Designing an antibody Fv against an EthD domain-containing protein

The starting design is an antibody Fv with these chains: VH: QVQLVQSGAEVKKPGASVKVSCKASGYTKKVLYLNWMRQAPGQGLEWMGWIYPHSGGTKYADKFQGRVTFTLDTSISTAYMELSRLRSDDTAVYYCARLEVLLFSLGYWGQGTLVTVSS VL: DVVMTQSPLSLPVTLGQPASISCRSSQSIFMFFGITLLHWYLQKPGQSPQLLIYKASDRASGVPDRFSGSGSGTDFTLKISRVEAEDVGVYYCMQSLGSLYTFGQGTKLEIK

Its target is an EthD domain-containing protein from leotiomyceta: MSATTSTKQVKLTILIKKLDTLSTEEFHHYWRVEHPKAWLSVAIVKANVLKYSQFHVNNPVTEDLKTKGLPMAGYDGGVNIYAGSVEELMAVFQDEEYLRVVVPDEEKFLKRSEGIMMLGWEDVVWVDGKEIPASSDA

In silico complex, binder last:
């Protein structure tokens, strides 16, 4: 941890739904295999994004768990985007190249109007049998 | 607080060039877009374009393409707008303004630089 | 190209009375997640423009609550519930979609 600045990475999670016209297999394939080509081609993404990961909902398992009465969310995936600040993160979505390159690609596989966001930070507390100590900030 | 301080007024002849400076704190901190506007006497605001400090990338409004150049000197936190082949109708107050990304708009403006083009 | 059209272009108002300014865009300026990229600026005499309203309806810091913005799609309105002497100046709407910023023509508000 830097002693001169004590800021946590910002995390944005976007819950997304696939287009009705796609099968779940088509959605997960396009998102994993094709979409990153557009997403990673944009200069502001490389400048501002520290980490990008995709949470792919296991649709058959989720539907089975619903029939067993578990309260499963009605989304097809979660996008996790990490940046050094909220300003740097939100600037990605306002960037001209992002709007021109990424947004049209998203329209091919997801319902852009039905996404919802959570903004915060992520603390890793336990990994591979080891506790990760809490950070101490001034 | 953020301040944008521009260079002083200029008087130029047709055909010359002018270079207006805009000094701000935090250019080296991922300040993403610095915009330039102008306002001819008695007229409205006109967007000229932006520079993106991280990459030095630029976007120019079609009207100014080929005559304007935006640059940045990060060592002194100063941006520049250079307009060439000046005409009398380039007489205007020139402004720099910074995008405030959480407001989705231009939140901080320089004080303006009057450029007068006369023979 | 998005065209922003303001009306009226000149607005004489009696002190203490309400004022209303209209702005229309030639196309939708809606961004994802319900964000409307329409902003209002006030340029007081001899000053740089200053942000008044952003995202159609949110007041910038320090802006009194007598100012309000509304609208969606292509039609937007700035209202002043009770005009004060300090409100004199030129009001501009501006759209920011796609980093191609476009200002309306301006509305000059004067106390009559």

Numbering runs sequentially along each chain. All structures and shifts in binding here come from computation, not measurement.

The Fv sits mostly on helices. Heavy V101, L102 and F104 cover target E87, M90, A91 and Q94, while light M31, F32 and F33 reach a patch around target I14, F93, R112 and M117. Heavy Y52 rests against target I44, heavy Y33 hydrogen-bonds to target D95, and heavy K30 forms a salt bridge with target E88. Each step is compared with the baseline, the best design so far.

1. Q: What does heavy K29S + light F33W + light S99L do, across CDR-H1, CDR-L1 and CDR-L3? A: Predicted affinity increases, and this becomes the baseline. Light W33 keeps target M117 and exchanges target I14 and G115 for M90 and F93, greasy partners that plausibly suit its larger ring. Light L99 lies against target Q94, whereas the serine met target E96. Heavy position 29 has no stable contact either way. Elsewhere, heavy H54 gains target A47 and heavy L102 gains target V86. This step alone cannot divide the credit among the changes.

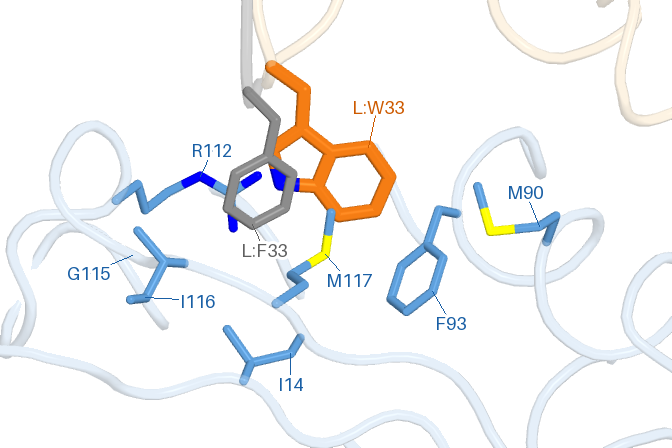
Light F33W is shown near target I14, M90, F93 and M117, with the old side chain gray, the new one orange and target residues blue. In every panel, a dashed line is a polar contact in that particular model; the discussion ignores those that don't recur across predictions.

2. Q: How does heavy L99H, in CDR-H3, fare? A: It is predicted to be strongly deleterious and is dropped. The leucine only grazes target Q94, and the variant cannot be placed reliably on the target, so contacts do not explain the loss. Perhaps leucine supports the loop's shape in a way the more polar histidine cannot.

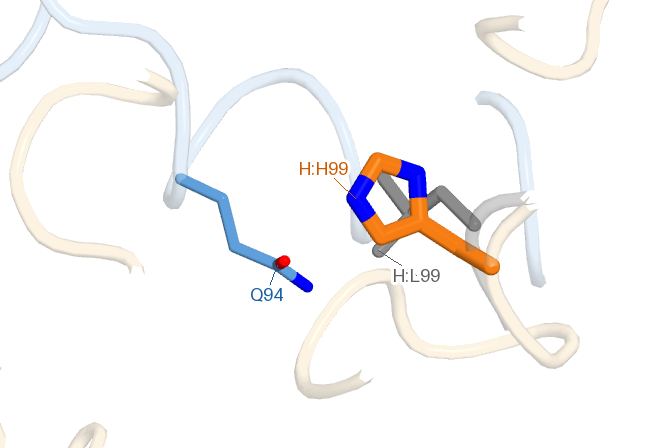
Heavy L99H is shown beside target Q94, with the variant laid onto the earlier pose.

3. Q: What follows from heavy K30N, in CDR-H1? A: Predicted affinity is about the same, and the baseline keeps lysine. Its initial salt bridge to target E88 has already faded to a marginal contact, and asparagine's is just as faint, so the charge probably contributes little. New contacts from heavy Y52 to target N48 and heavy H54 to target E88 bring no net gain.

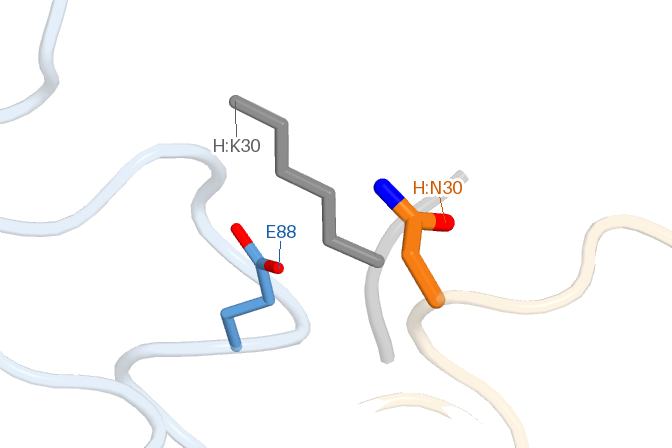
Heavy K30N is shown with target E88.

4. Q: What is the effect of heavy V101Y, in CDR-H3? A: Predicted affinity decreases, so valine stays. Valine nestles against target E87, M90 and A91 while its backbone hydrogen-bonds to target Q94. Tyrosine retains only E87 and A91, and neighbouring heavy L102 loses target V86 and E87. The ring seems too bulky to let the loop sit closely against the helix.

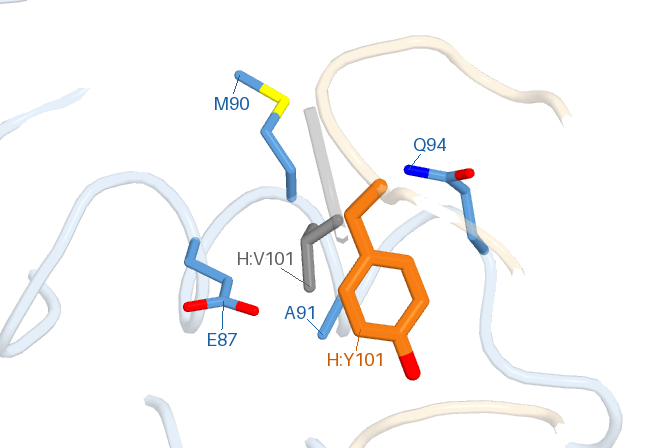
Heavy V101Y is shown among target E87, M90, A91 and Q94.

5. Q: What happens when light L99S restores the starting residue in CDR-L3? A: The reversal is predicted to be deleterious, and leucine remains. Serine replaces leucine's packing against target Q94 with a hydrogen bond to that residue's backbone. Meanwhile, heavy L102 loses target E87 and light F32 loses target L99. This isolates one change from step 1 and suggests that, in this setting, leucine's nonpolar surface is worth more than serine's bond.

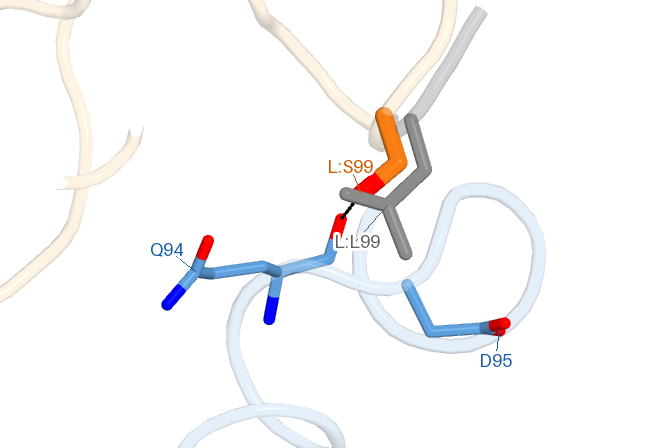
Light L99S is shown next to target Q94 and D95.

6. Q: How does heavy Y52A + light G98A + light L99G compare, in CDR-H2 and CDR-L3? A: The set is predicted to be neutral and is not adopted. Heavy A52 gives up tyrosine's contact with target I44 and its hydrogen bond to target N48. Light A98 loses glycine's backbone bond to target E96, and light G99 only skims the surface. The pose shifts, however, bringing heavy L32 against target A91 and Q94 and letting heavy Y33 bond to the backbone of target E96. These gains may offset the losses, so no single change can be called harmless.

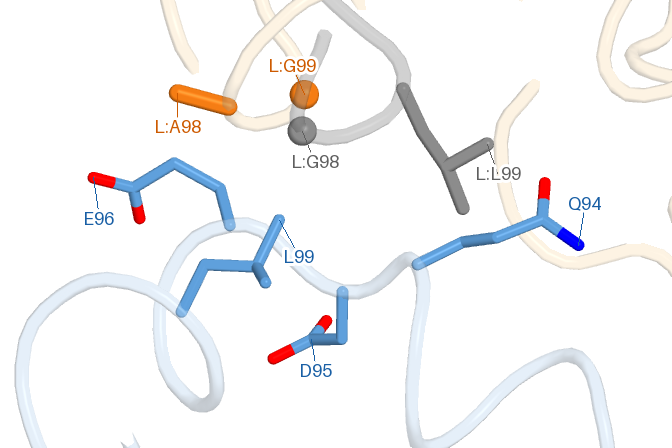
Light G98A + light L99G is shown with target Q94, D95, E96 and L99.

7. Q: What does heavy Y52H do on its own? A: Predicted affinity falls, and tyrosine is retained. Histidine preserves the hydrogen bond to target N48 but not the contact with target I44, which heavy Y33 picks up. Heavy H54 also loses target A47, and heavy L102 loses target V86. Keeping the polar bond apparently does not make up for the disturbed packing.

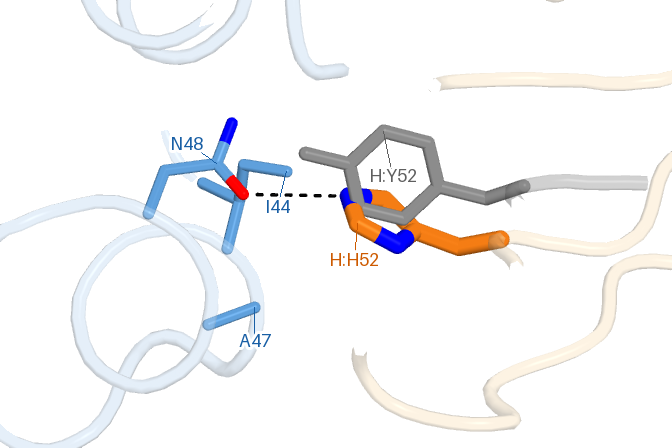
Heavy Y52H is shown alongside target I44, A47 and N48.

8. Q: What comes of heavy H54F, also in CDR-H2? A: It is predicted to be beneficial and enters the baseline. Histidine touches target A47 and bonds to its backbone. Phenylalanine forgoes that bond but spreads across target A43, I44 and A47, a nonpolar patch that probably suits a hydrophobic ring. The pose shifts as well: heavy Y52 leaves target I44 and N48 for D95, heavy Y33 bonds to the backbones of target Q94 and E96, and heavy W50 meets target E96.

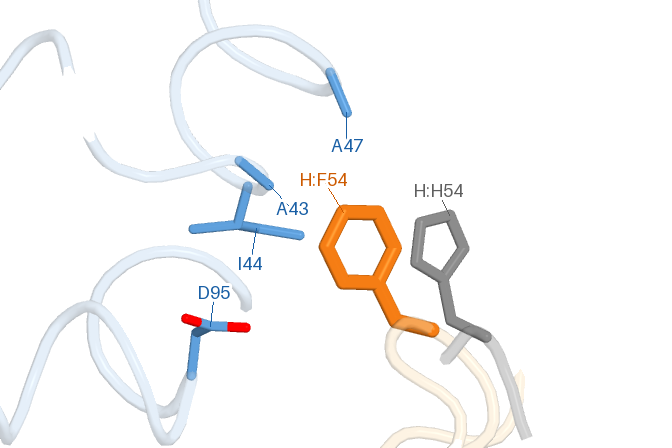
Heavy H54F is shown with target A43, I44, A47 and D95, with the old binder laid onto the new pose.

9. Q: How does this baseline respond to heavy Y52S? A: Predicted affinity decreases sharply, and the change is discarded. Tyrosine both lies against target D95 and hydrogen-bonds to it, whereas serine hardly reaches it. Heavy Y33 switches from the backbone of target Q94 to D95, light F30 loses target S113, and light L99 loses target L99. Serine offers a hydroxyl too, but seemingly lacks the length and surface to use it here.

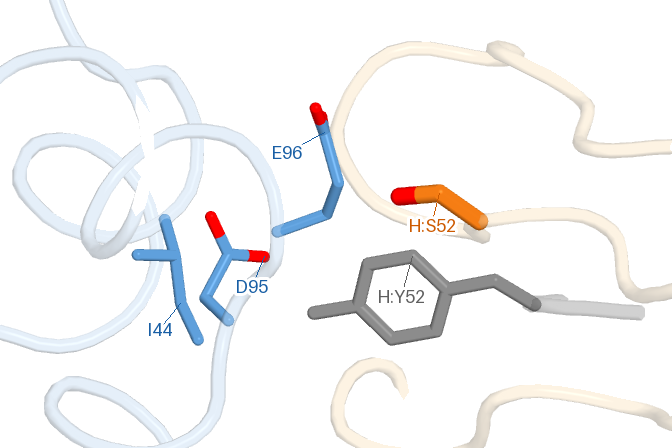
Heavy Y52S is shown near target I44, D95 and E96.

10. Q: And heavy Y52A, this time alone? A: A large decrease in affinity is predicted, so the baseline stands. Alanine makes no lasting contact, and the pose moves, with the same losses elsewhere as for serine. A restored salt bridge between heavy K30 and target E88 does not compensate. The contrast with step 6 suggests that the cost of removing this ring depends on the pose and the accompanying changes.

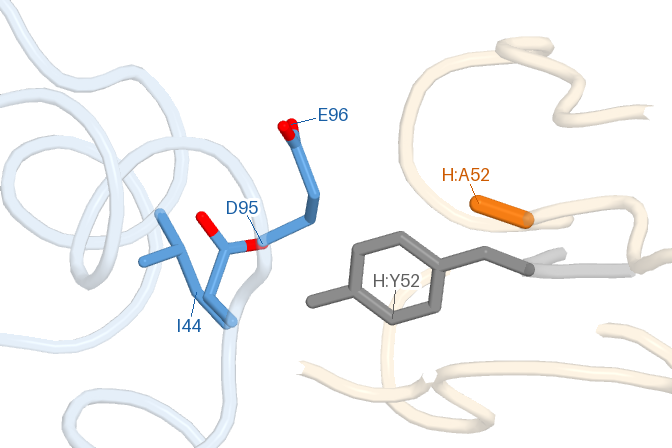
Heavy Y52A is shown near target I44, D95 and E96.

11. Q: What does heavy V31T do in CDR-H1? A: Predicted affinity increases, and the change is carried forward. Valine has no consistent target contact, but threonine settles against target A91. Nearby, heavy Y27 now touches target E87 and hydrogen-bonds to it. Threonine keeps valine's branched shape while swapping a methyl for a hydroxyl, which may help the loop lie beside this partly acidic helix.

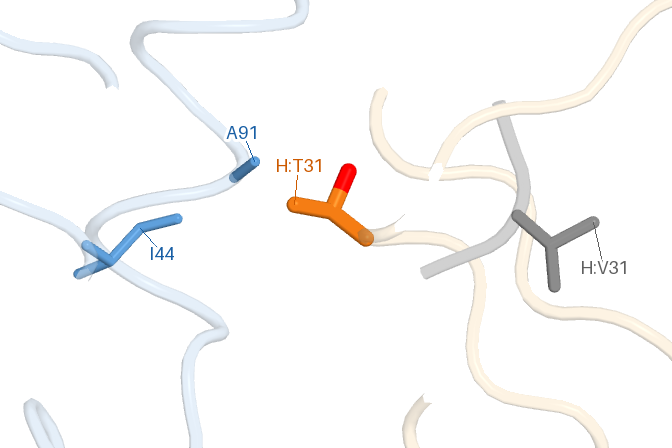
Heavy V31T is shown with target I44 and A91, with the old binder laid onto the new pose.

12. Q: What results from heavy L102G, in CDR-H3? A: The change is predicted to be highly deleterious and is rejected. Leucine covers target V86, E87 and M90, and glycine holds none of them. The pose shifts, breaking the bonds from heavy Y27 to target E87 and from the heavy V101 backbone to target Q94. Leucine likely serves as a hydrophobic anchor, and glycine may also loosen the loop.

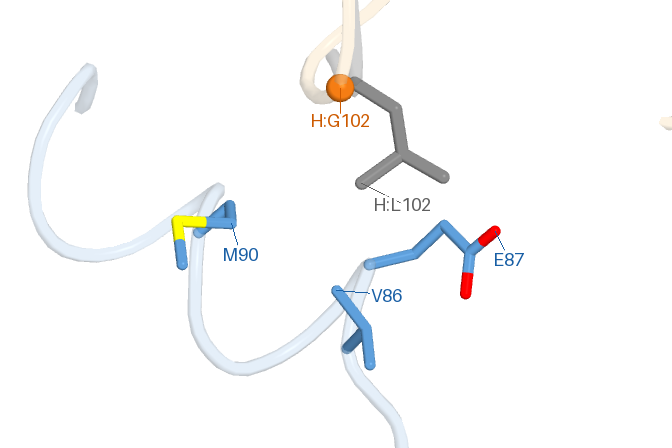
Heavy L102G is shown with target V86, E87 and M90.

13. Q: How does heavy S29T + heavy L32F + heavy Y33F fare, all in CDR-H1? A: Predicted affinity decreases, and none is kept. Heavy T29 loses serine's faint contact with target E87, while heavy F32 meets that residue more fully than leucine does. Heavy F33, lacking tyrosine's hydroxyl, loses the hydrogen bonds to the backbones of target Q94 and E96. That is a plausible cause, but no variant separates it from the other changes.

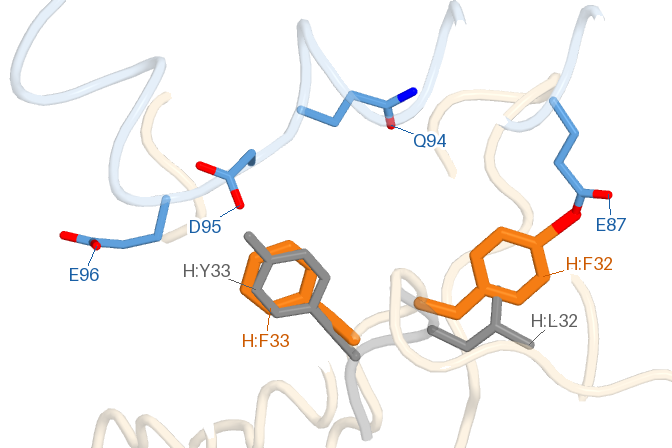
Heavy L32F + heavy Y33F is shown with target E87, Q94, D95 and E96.

14. Q: What is the effect of heavy T28N, in the same loop? A: It is predicted to be neutral, and threonine stays. Neither small polar side chain engages the target steadily, which probably explains why the exchange matters so little.

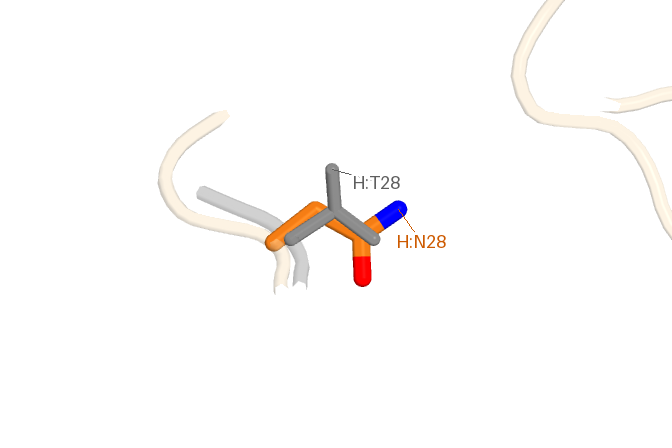
Heavy T28N is shown with no target residue close enough to be drawn.

The best design overall comes from step 11 and carries heavy K29S + V31T + H54F with light F33W + S99L. Its predicted affinity is far higher than the starting design's, and its interface is modelled with confidence.

Its sequence is: VH: QVQLVQSGAEVKKPGASVKVSCKASGYTSKTLYLNWMRQAPGQGLEWMGWIYPFSGGTKYADKFQGRVTFTLDTSISTAYMELSRLRSDDTAVYYCARLEVLLFSLGYWGQGTLVTVSS VL: DVVMTQSPLSLPVTLGQPASISCRSSQSIFMFWGITLLHWYLQKPGQSPQLLIYKASDRASGVPDRFSGSGSGTDFTLKISRVEAEDVGVYYCMQSLGLLYTFGQGTKLEIK

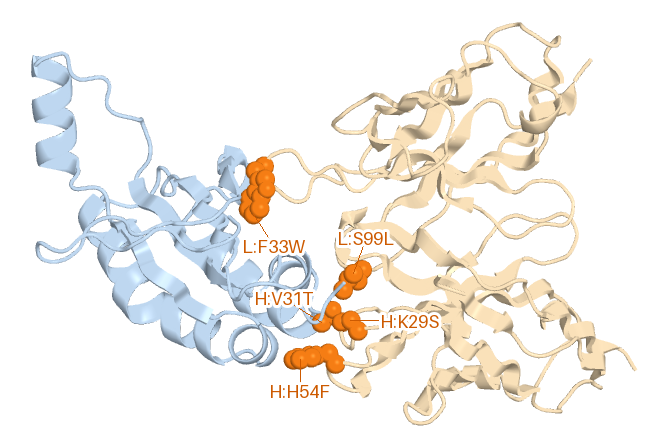
The final complex is shown with the target pale blue, the binder pale orange and side chains that differ from the start as orange spheres.

The predictions favor a binder that lays aliphatic side chains along the target helix from V86 to Q94: compact valine at heavy 101 and leucine at heavy 102 and light 99. They favor phenylalanine at heavy 54 for target A43, I44 and A47, and threonine at heavy 31 beside target A91. Tyrosines suit the acidic stretches, most clearly heavy Y52 at target D95, with heavy Y27 and Y33 adding hydrogen bonds whose separate worth is untested. Aromatic light F32 and W33 cover the patch around target I14, F93 and M117, though neither is tested alone.

The changes to avoid are shrinking heavy Y52 on its own, stripping the side chain from heavy L102, putting a bulky ring at heavy 101, and placing histidine at heavy 99 or serine at light 99.